The starting design was a 67-residue minibinder set against a DUF2237 domain-containing protein from Chytriomycetaceae. It touched the target through its first and third helices and its loops. Every structure and binding outcome here is a computed prediction, not a measurement.

Target sequence: MFSRRIIASLRAPTLPIRPPSKLTVNQHRYFALHRQSTMPNSHASTQLNVYGEPMSTCCTNPMTGFFRTGSCETDEVNDVGIHTVCVRITSAFLDHQKELGNDLKTPRKEFGFPGLKDGDRWCVCARRWKQSIDDGVVAKVILQSTHIKTLRVLGMSVQDLQQYSE

Starting binder: QEPDYERRFAENLIKVKGLTPEQAREIIRYVKKRGYDLYDDQAHQLVKYLVKKYRSSGKSIRAVLEE

The predicted pose of the binder on its target:
Amino acid sequence: MFSRRIIASLRAPTLPIRPPSKLTVNQHRYFALHRQSTMPNSHASTQLNVYGEPMSTCCTNPMTGFFRTGSCETDEVNDVGIHTVCVRITSAFLDHQKELGNDLKTPRKEFGFPGLKDGDRWCVCARRWKQSIDDGVVAKVILQSTHIKTLRVLGMSVQDLQQYSE
Amino acid sequence: QEPDYERRFAENLIKVKGLTPEQAREIIRYVKKRGYDLYDDQAHQLVKYLVKKYRSSGKSIRAVLEE
């Protein structure tokens, strides 16, 4: 009758991603420490798309993403603009954004902005994409490459975004 | 623009890029004078470029901005 999660719940040492053996002796410590210190954090930092799956690449030519990794990766500290939406760029979108002070057409080679053209894919600031939608200028999005943070930032569900999916 | 973008931008310059508050204000003023909104990608990319030049040049921030 008392259905507690006995094994995991109490004060059992946690069962996280621990190695198969205990980490109390030199050998086990050495192995655990080597795993921790040699594993790159980049794998642990795989970011999720709006479906909760590993996010797909948005584009590598031009190389997009706030961090220029090709994926719409973001963080809490550097990506103030929240560049999380993988957008299929159109001329109408570019013209609209330029009129609003966001010139995405002109290359800026000196600081690594390639200039965009119709048909490109690009990780766009979430609020800038929403601005265009609200103004009736629709650019489609690639949802498998759109970061899950977009949902909270824009107050949209996956279903809301699906109507703009390519 | 959101009310907090300038503050968050400044905090990034100070806490992450290691600039003084005065240097951060100078960069932000410059970026805005160039016509960028602080949340746009190009504002950040311009800042990365300027900070890189500052770090590699031995010049003051002001001198880098005047180039």
């Amino acid at each position: 009758m008392f259905s507690r999660r006995i094994i995991a719940s109490l004060r059992a040492p946690t069962l996280p991603i621990r190695p198969p053996s205990k980490l109390t002796v030199n050998q086990h410590r050495y192995f655990a420490l080597h795993r921790q210190s040699t594993m790159p954090n980049s794998h642990a930092s795989t970011q999720l798309n709006v479906y909760g799956e590993p996010m797909s690449t948005c584009c590598t030519n031009p190389m997009t993403g706030f961090f220029r990794t090709g994926s719409c990766e973001t963080d809490e500290v550097n990506d103030v603009g929240i560049h999380t939406v993988c957008v299929r760029i159109t001329s109408a979108f570019l013209d609209h954004q330029k009129e609003l002070g966001n010139d995405l057409k002109t290359p800026r080679k000196e600081f690594g902005f390639p200039g965009l053209k119709d048909g490109d894919r690009w990780c766009v600031c979430a609020r800038r994409w929403k601005q265009s939608i609200d103004d009736g200028v629709v650019a489609k999005v690639i949802l498998q490459s759109t970061h899950i943070k977009t949902l909270r930032v824009l107050g949209m569900s996956v279903q809301d975004l699906q109507q703009y999916s390519e | 623009q959101e009310p907090d973008y300038e503050r968050r931008f400044a905090e990034n310059l100070i806490k992450v890029k290691g600039l003084t508050p005065e240097q951060a204000r100078e960069i932000i003023r410059y970026v805005k004078k160039r016509g960028y909104d602080l949340y746009d990608d190009q504002a950040h990319q311009l800042v990365k470029y300027l900070v890189k030049k500052y770090r590699s040049s031995g010049k003051s921030i002001r001198a880098v901005l005047e180039e």

Near the binder's N-terminus, Glu2 and Tyr5 met target Arg127, while Asn12 hydrogen-bonded to target Val77 and Asn78. The binder's loop residues Asp37, Tyr39 and Asp40 gathered around target Arg128, and helix 3 lay against target Phe66, Arg68, His83 and Phe111. Each trial mutated the incumbent, the best design up to that point.

With Asn12Met, Gln42Glu and Gln45Glu in place, the binder of trial 1 was predicted to underperform the incumbent. Asn12 in helix 1 and both glutamines in helix 3 had hydrogen-bonded to the target's backbone. Neither methionine nor glutamate has a side-chain donor to offer, but the variant had no reliable pose, and no single mutation could be blamed.

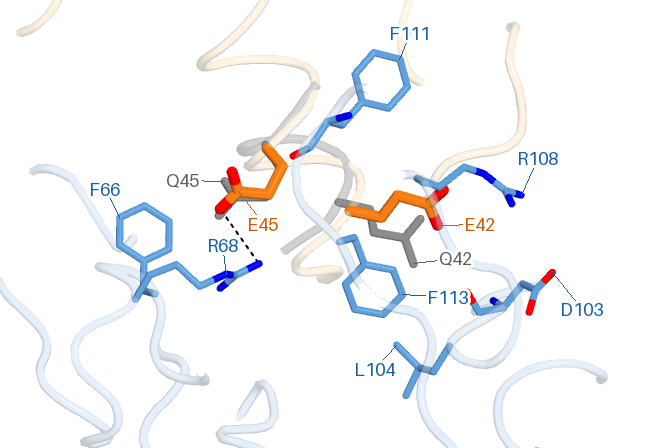
Gln42Glu and Gln45Glu near target Phe66, Arg68, Asp103 and Phe111, with old side chains gray, new ones orange and target residues blue. Throughout, dashed lines are the polar contacts of just the one model drawn; the text follows the consensus of the predictions, so the two can differ.

In trial 2, Val16Thr weakened predicted binding. Both side chains at this helix 1 position only grazed target Val77 and Asn78. Elsewhere, binder Tyr5 lost its hydrogen bond to target Arg127 and binder Tyr39 left target Arg128, so the cost may have been indirect.

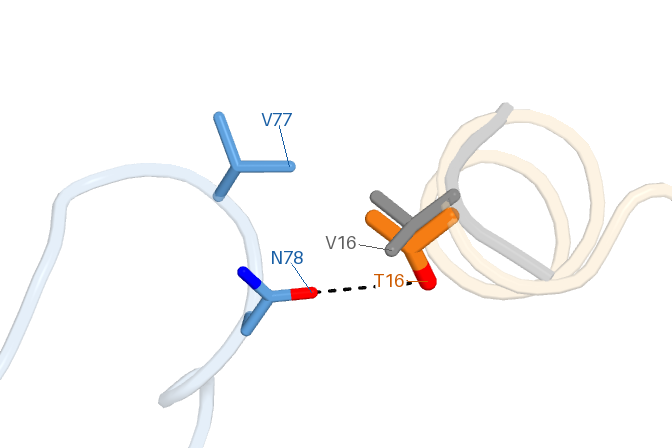
Val16Thr beside target Val77 and Asn78.

Trial 3, Asp41Asn, gave a binder predicted to be far looser than the incumbent. In helix 3, Asp41 had formed a salt bridge with target Arg68 and rested on target His83, to which its backbone also hydrogen-bonded. Asparagine kept the shape but removed the charge, and no dependable pose emerged. This suggested that the starting arrangement relied on the salt bridge.

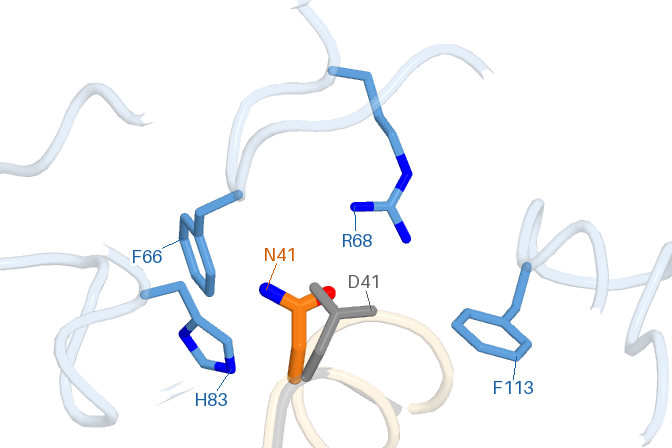
Asp41Asn with target Phe66, Arg68 and His83.

The predicted effect of Asp41Thr in trial 4 was strongly negative. Threonine, short and neutral, could not pair with target Arg68 either, and presumably offered little in exchange. Its pose was likewise uncertain.

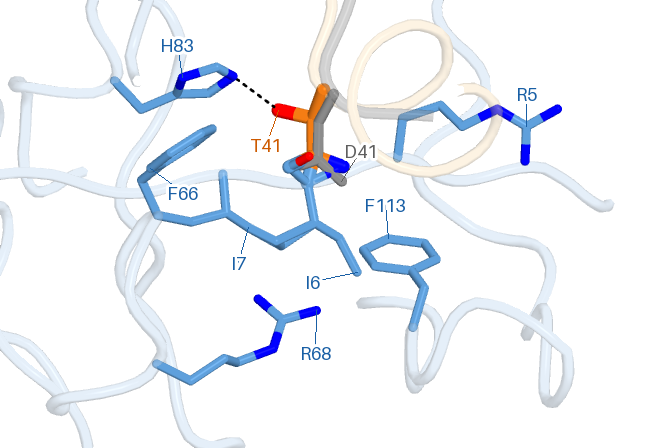
Asp41Thr among target Phe66, Arg68, His83 and Phe113.

In trial 5, modelled engagement of the target by the Leu46Ala variant waned sharply. Leu46 had packed against target Phe111 from helix 3. Alanine's lone methyl group probably gave up that nonpolar contact or some support for the helix, though no pose was trustworthy enough to tell.

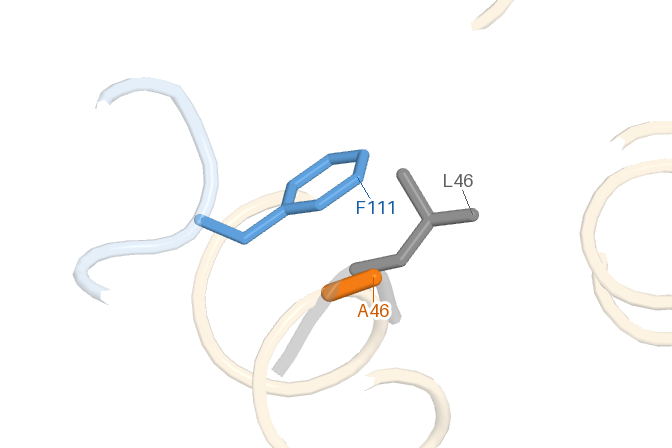
Leu46Ala next to target Phe111.

With Tyr5Trp, Asp40Trp and Gln42Asp, the binder of trial 6 was predicted to fall far short of the incumbent. Tyr5 had hydrogen-bonded to target Arg127, Asp40 had paired with target Arg128, and Gln42 had reached the backbone of target Asp103. The mutations added two bulky rings, removed a charge pair and put an acid near an acid. The complex could not be placed with confidence, and these costs could not be separated.

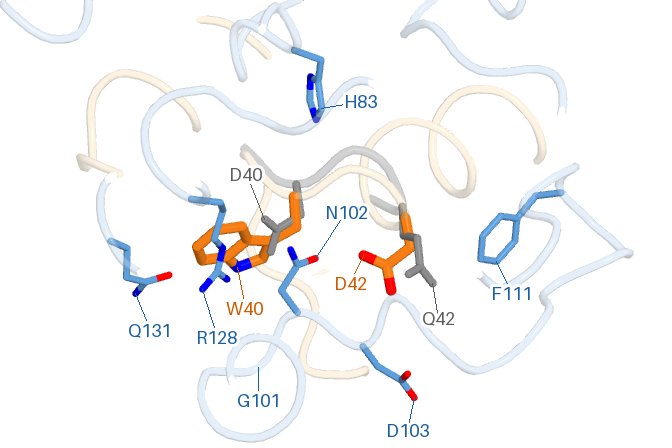
Asp40Trp and Gln42Asp near target Asn102, Asp103, Phe111 and Arg128.

In trial 7, His44Tyr strengthened predicted binding. From helix 3, histidine had packed on target Phe66; tyrosine kept that contact and also reached target Asn78, plausibly because its larger ring covered more surface. The pose shifted, bringing binder Arg8 onto target Val80 and breaking the salt bridge from binder Glu2 to target Arg127. Tyr44 was carried forward.

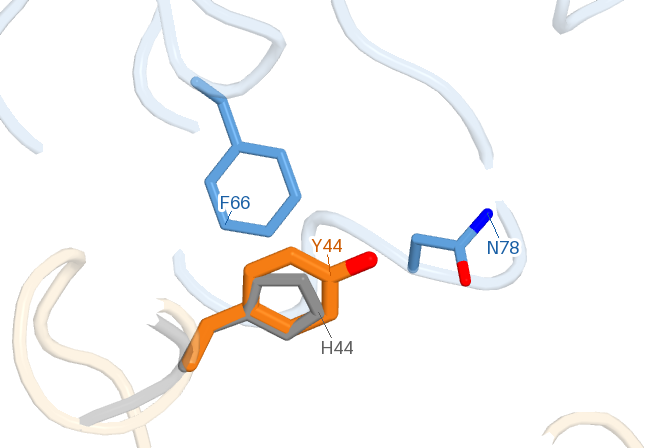
His44Tyr with target Phe66 and Asn78.

Trial 8, Leu38Met, produced a binder expected to be much looser than the incumbent. This loop leucine had no stable contact with the target, and the variant had no credible pose, so contacts did not explain the result. Leucine may have helped shape the loop facing target Arg128.

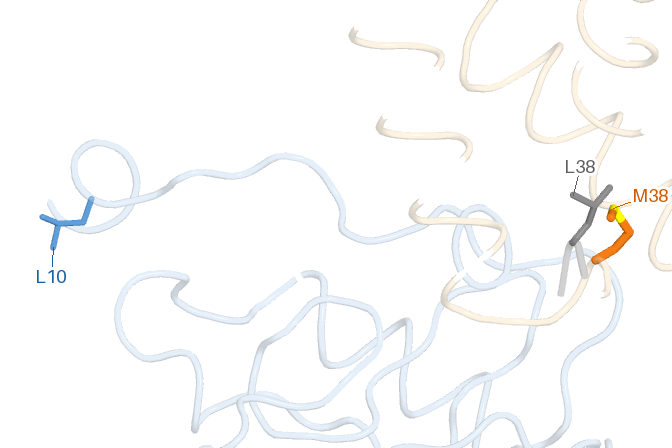
Leu38Met near target Leu10.

The computed effect of Asp41Tyr in trial 9 was positive. The binder took a different pose, in which position 41 gave up target Arg68 and His83, packed on target Phe66 and Phe111, and hydrogen-bonded to the backbone of Phe111. Unlike asparagine or threonine, a large aromatic ring could apparently repay the lost salt bridge with new packing, although only tyrosine was tried with binder Tyr44 present. Tyr41 joined the incumbent.

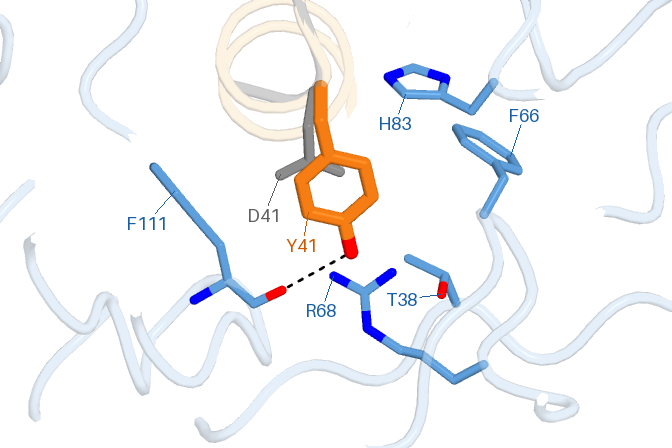
Asp41Tyr among target Phe66, Arg68, His83 and Phe111.

In trial 10, predicted engagement fell steeply with Tyr5Phe, Tyr39Arg and Glu67Tyr. Binder Tyr5 had packed on target Gly81, Ile82 and Arg127, Tyr39 on target Cys125, Arg127 and Arg128, and the backbone of the terminal Glu67 had hydrogen-bonded to target Asn26. An arginine facing two target arginines could have been repelled, but with three mutations and no reliable pose, that remained conjecture.

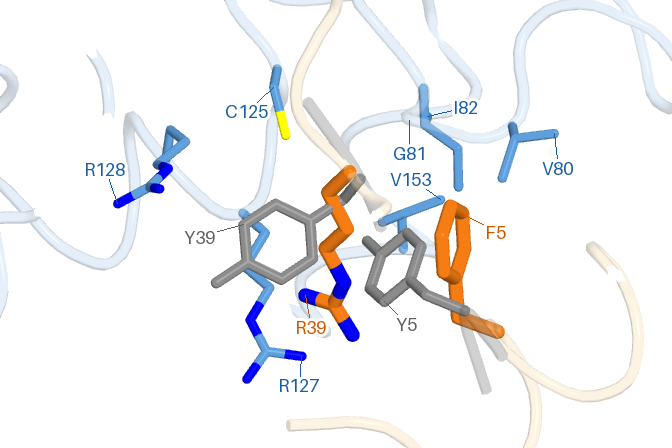
Tyr39Arg and Tyr5Phe near target Ile82, Cys125, Arg127 and Arg128.

With Glu11Arg, Asn12Met and Gln45Met, the binder of trial 11 was predicted to outperform the incumbent. In helix 1, Met12 exchanged a hydrogen bond to the backbone of target Val77 for packing on that valine, while keeping contact with target Val80. Arg11 only brushed target Glu76 and Val77, where glutamate had made no lasting contact. Met45 packed on target Phe111, as glutamine had. The pose shifted, and binder Tyr5 left target Ile82. Methionine seemed well suited to the two valines, but no mutation was isolated here. All three were kept.

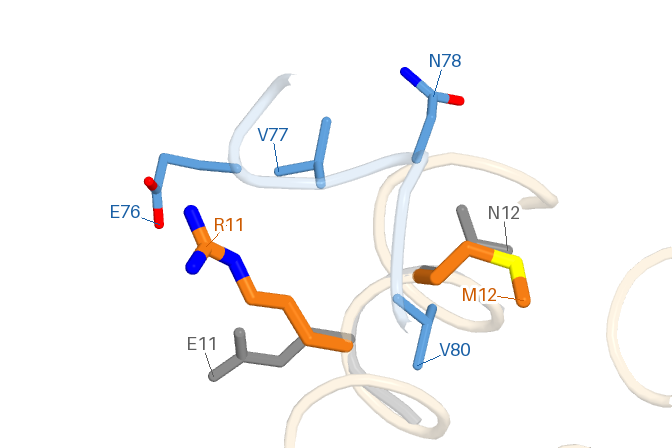
Asn12Met and Glu11Arg beside target Glu76, Val77, Asn78 and Val80.

In trial 12, Val16Thr, Gln23Glu and Tyr39Glu together weakened predicted binding. Thr16 only skimmed target Val77, on which valine now packed, and position 23 in helix 2 made no regular contact either way. Glu39 kept target Cys125 but lost Arg127 and Arg128, hinting that a complementary charge was no substitute for a flat ring. In the shifted pose, binder Arg8 lost its salt bridge to target Glu76, and binder Pro3 moved from target Ile82 and Val153 to Arg127.

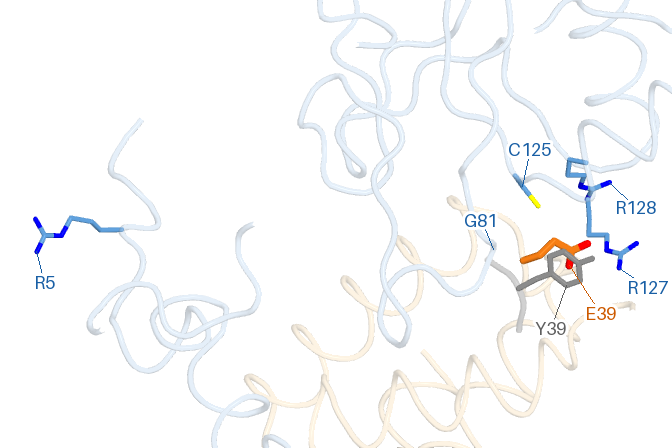
Tyr39Glu with target Cys125, Arg127 and Arg128.

Trial 13, Val16Thr alone, gave a binder predicted to be on par with the incumbent. Packing on target Val77 again dwindled, while a shift brought binder Asp40 onto target Asn102. The cost in trial 12 therefore probably involved the other mutations, and the contrast with trial 2 suggested that threonine's effect depended on the surrounding design.

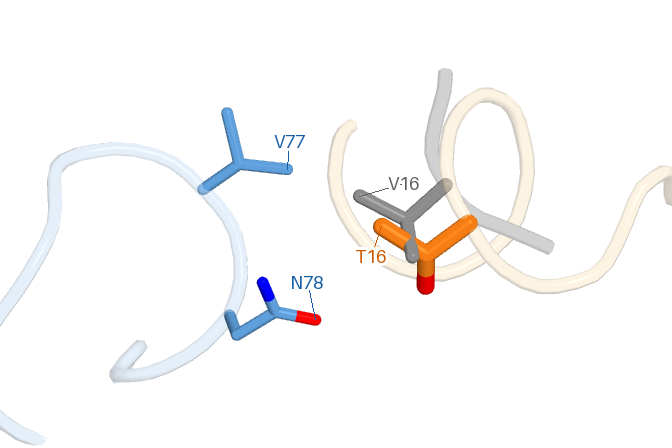
Val16Thr near target Val77 and Asn78.

The predicted effect of Arg11Ala in trial 14 was neutral. The slight touch on target Glu76 and Val77 vanished and the pose shifted. Arginine at this position thus seemed dispensable, and the incumbent stood.

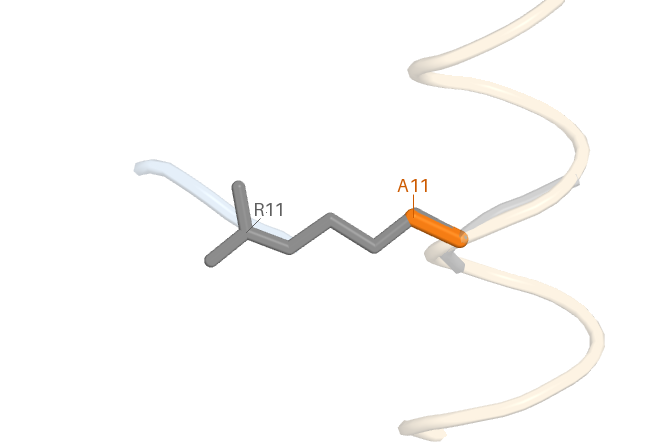
Arg11Ala, with no target residue close enough to be drawn.

In trial 15, modelled engagement dropped markedly with Arg8Lys, Val16Ile and Tyr44Phe. From helix 1, Arg8 had formed a salt bridge with target Glu76 and hydrogen-bonded to the backbone of target Asp79 and Val80. Lysine still packed on target Val80 and Ile82, but replaced that network with a hydrogen bond to the Glu76 backbone. Ile16 and Phe44 kept their packing partners, while binder Pro3 left target Val153 as the pose moved. Losing arginine's broad, many-donor guanidinium group was a plausible cause, though it was not tested alone.

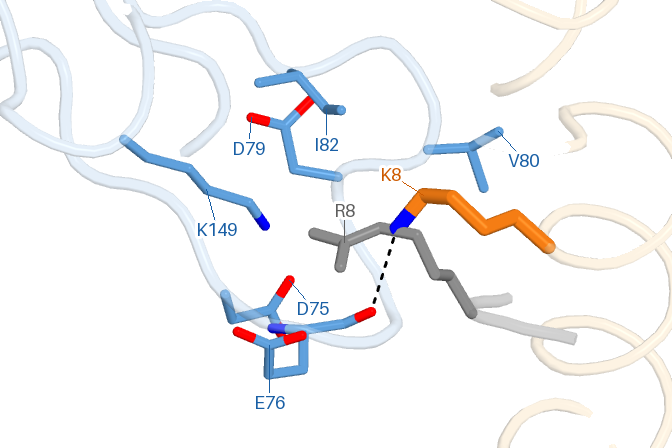
Arg8Lys among target Glu76, Asp79, Val80, Ile82 and Lys149.

With Phe9Glu in place, the binder of trial 16 was predicted to do far worse than the incumbent. Phe9 had packed on target Val80 from helix 1, and the variant lacked a convincing pose. A carboxylate was probably ill suited to that nonpolar contact.

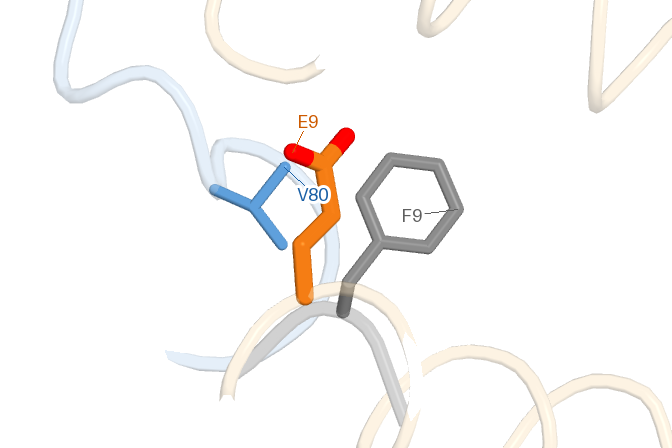
Phe9Glu next to target Val80.

In trial 17, Tyr5Phe greatly weakened predicted binding. Phenylalanine still packed on target Arg127 and even gained Val80. However, the pose shifted, binder Pro3 left target Ile82 and Val153, and binder Arg8 lost its salt bridge to target Glu76. The hydroxyl may have helped position helix 1, although no direct bond from it to the incumbent's partner explained this.

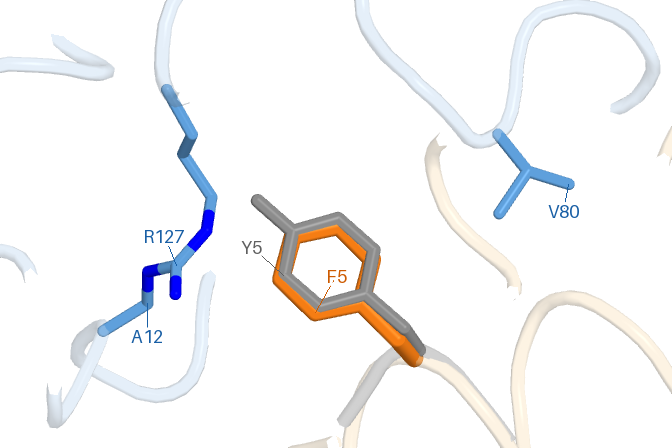
Tyr5Phe with target Ala12, Val80 and Arg127.

Trial 18, Met45Glu, gave a binder expected to hold about as tightly as the incumbent. Glutamate packed on target Phe111 just as methionine and glutamine had, perhaps through the methylene groups all three share. Met45 stayed, but this result and trial 14 pointed indirectly to Met12 as the main contributor in trial 11.

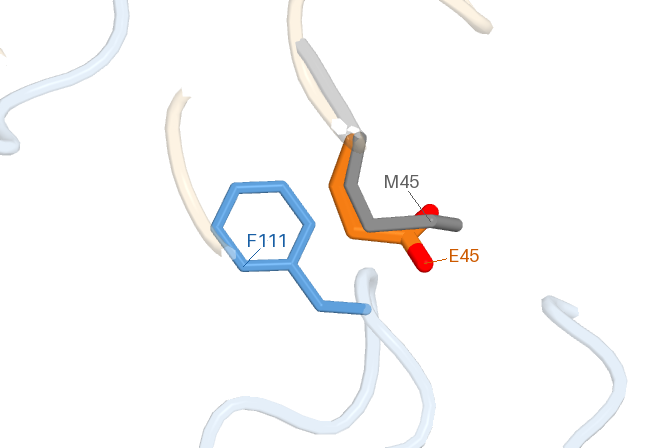
Met45Glu beside target Phe111.

The best design overall was that of trial 11, carrying Glu11Arg, Asn12Met, Asp41Tyr, His44Tyr and Gln45Met. It was predicted to bind far better than the start, with a confidently modelled interface.

Final binder: QEPDYERRFARMLIKVKGLTPEQAREIIRYVKKRGYDLYDYQAYMLVKYLVKKYRSSGKSIRAVLEE

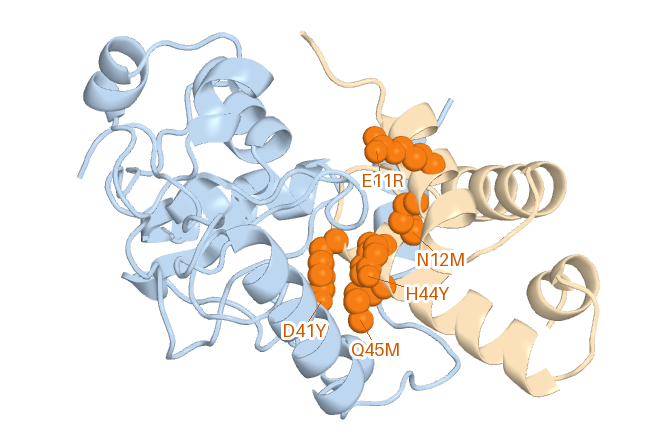
The final complex, with the target pale blue, the binder pale orange and side chains that differ from the start as orange spheres.

The predictions favored a binder that covered three parts of this target. Along the target's loop from Glu76 to Ile82, they favored nonpolar packing from Phe9 and Met12, with Pro3 on target Ile82 and Val153. Arg8 supplied a salt bridge and backbone hydrogen bonds there, despite lying near the like charge of target Lys149. At target Arg127 and Arg128, the preferred design offered tyrosines at 5 and 39 and acids at 2, 37 and 40. At target Phe66, the predictions favored tyrosines at 41 and 44, while Gln42 and Met45 covered target Phe111. Binder positions 11 and 45 tolerated other side chains, as did 16 in the final design.

The predictions argued against removing the hydroxyl of binder Tyr5, putting an acid at 9, placing a small neutral residue at 41, or exchanging Leu38 for methionine or Leu46 for alanine. Replacing binder Arg8 or Tyr39 also looked risky, though that evidence came only from combined mutations.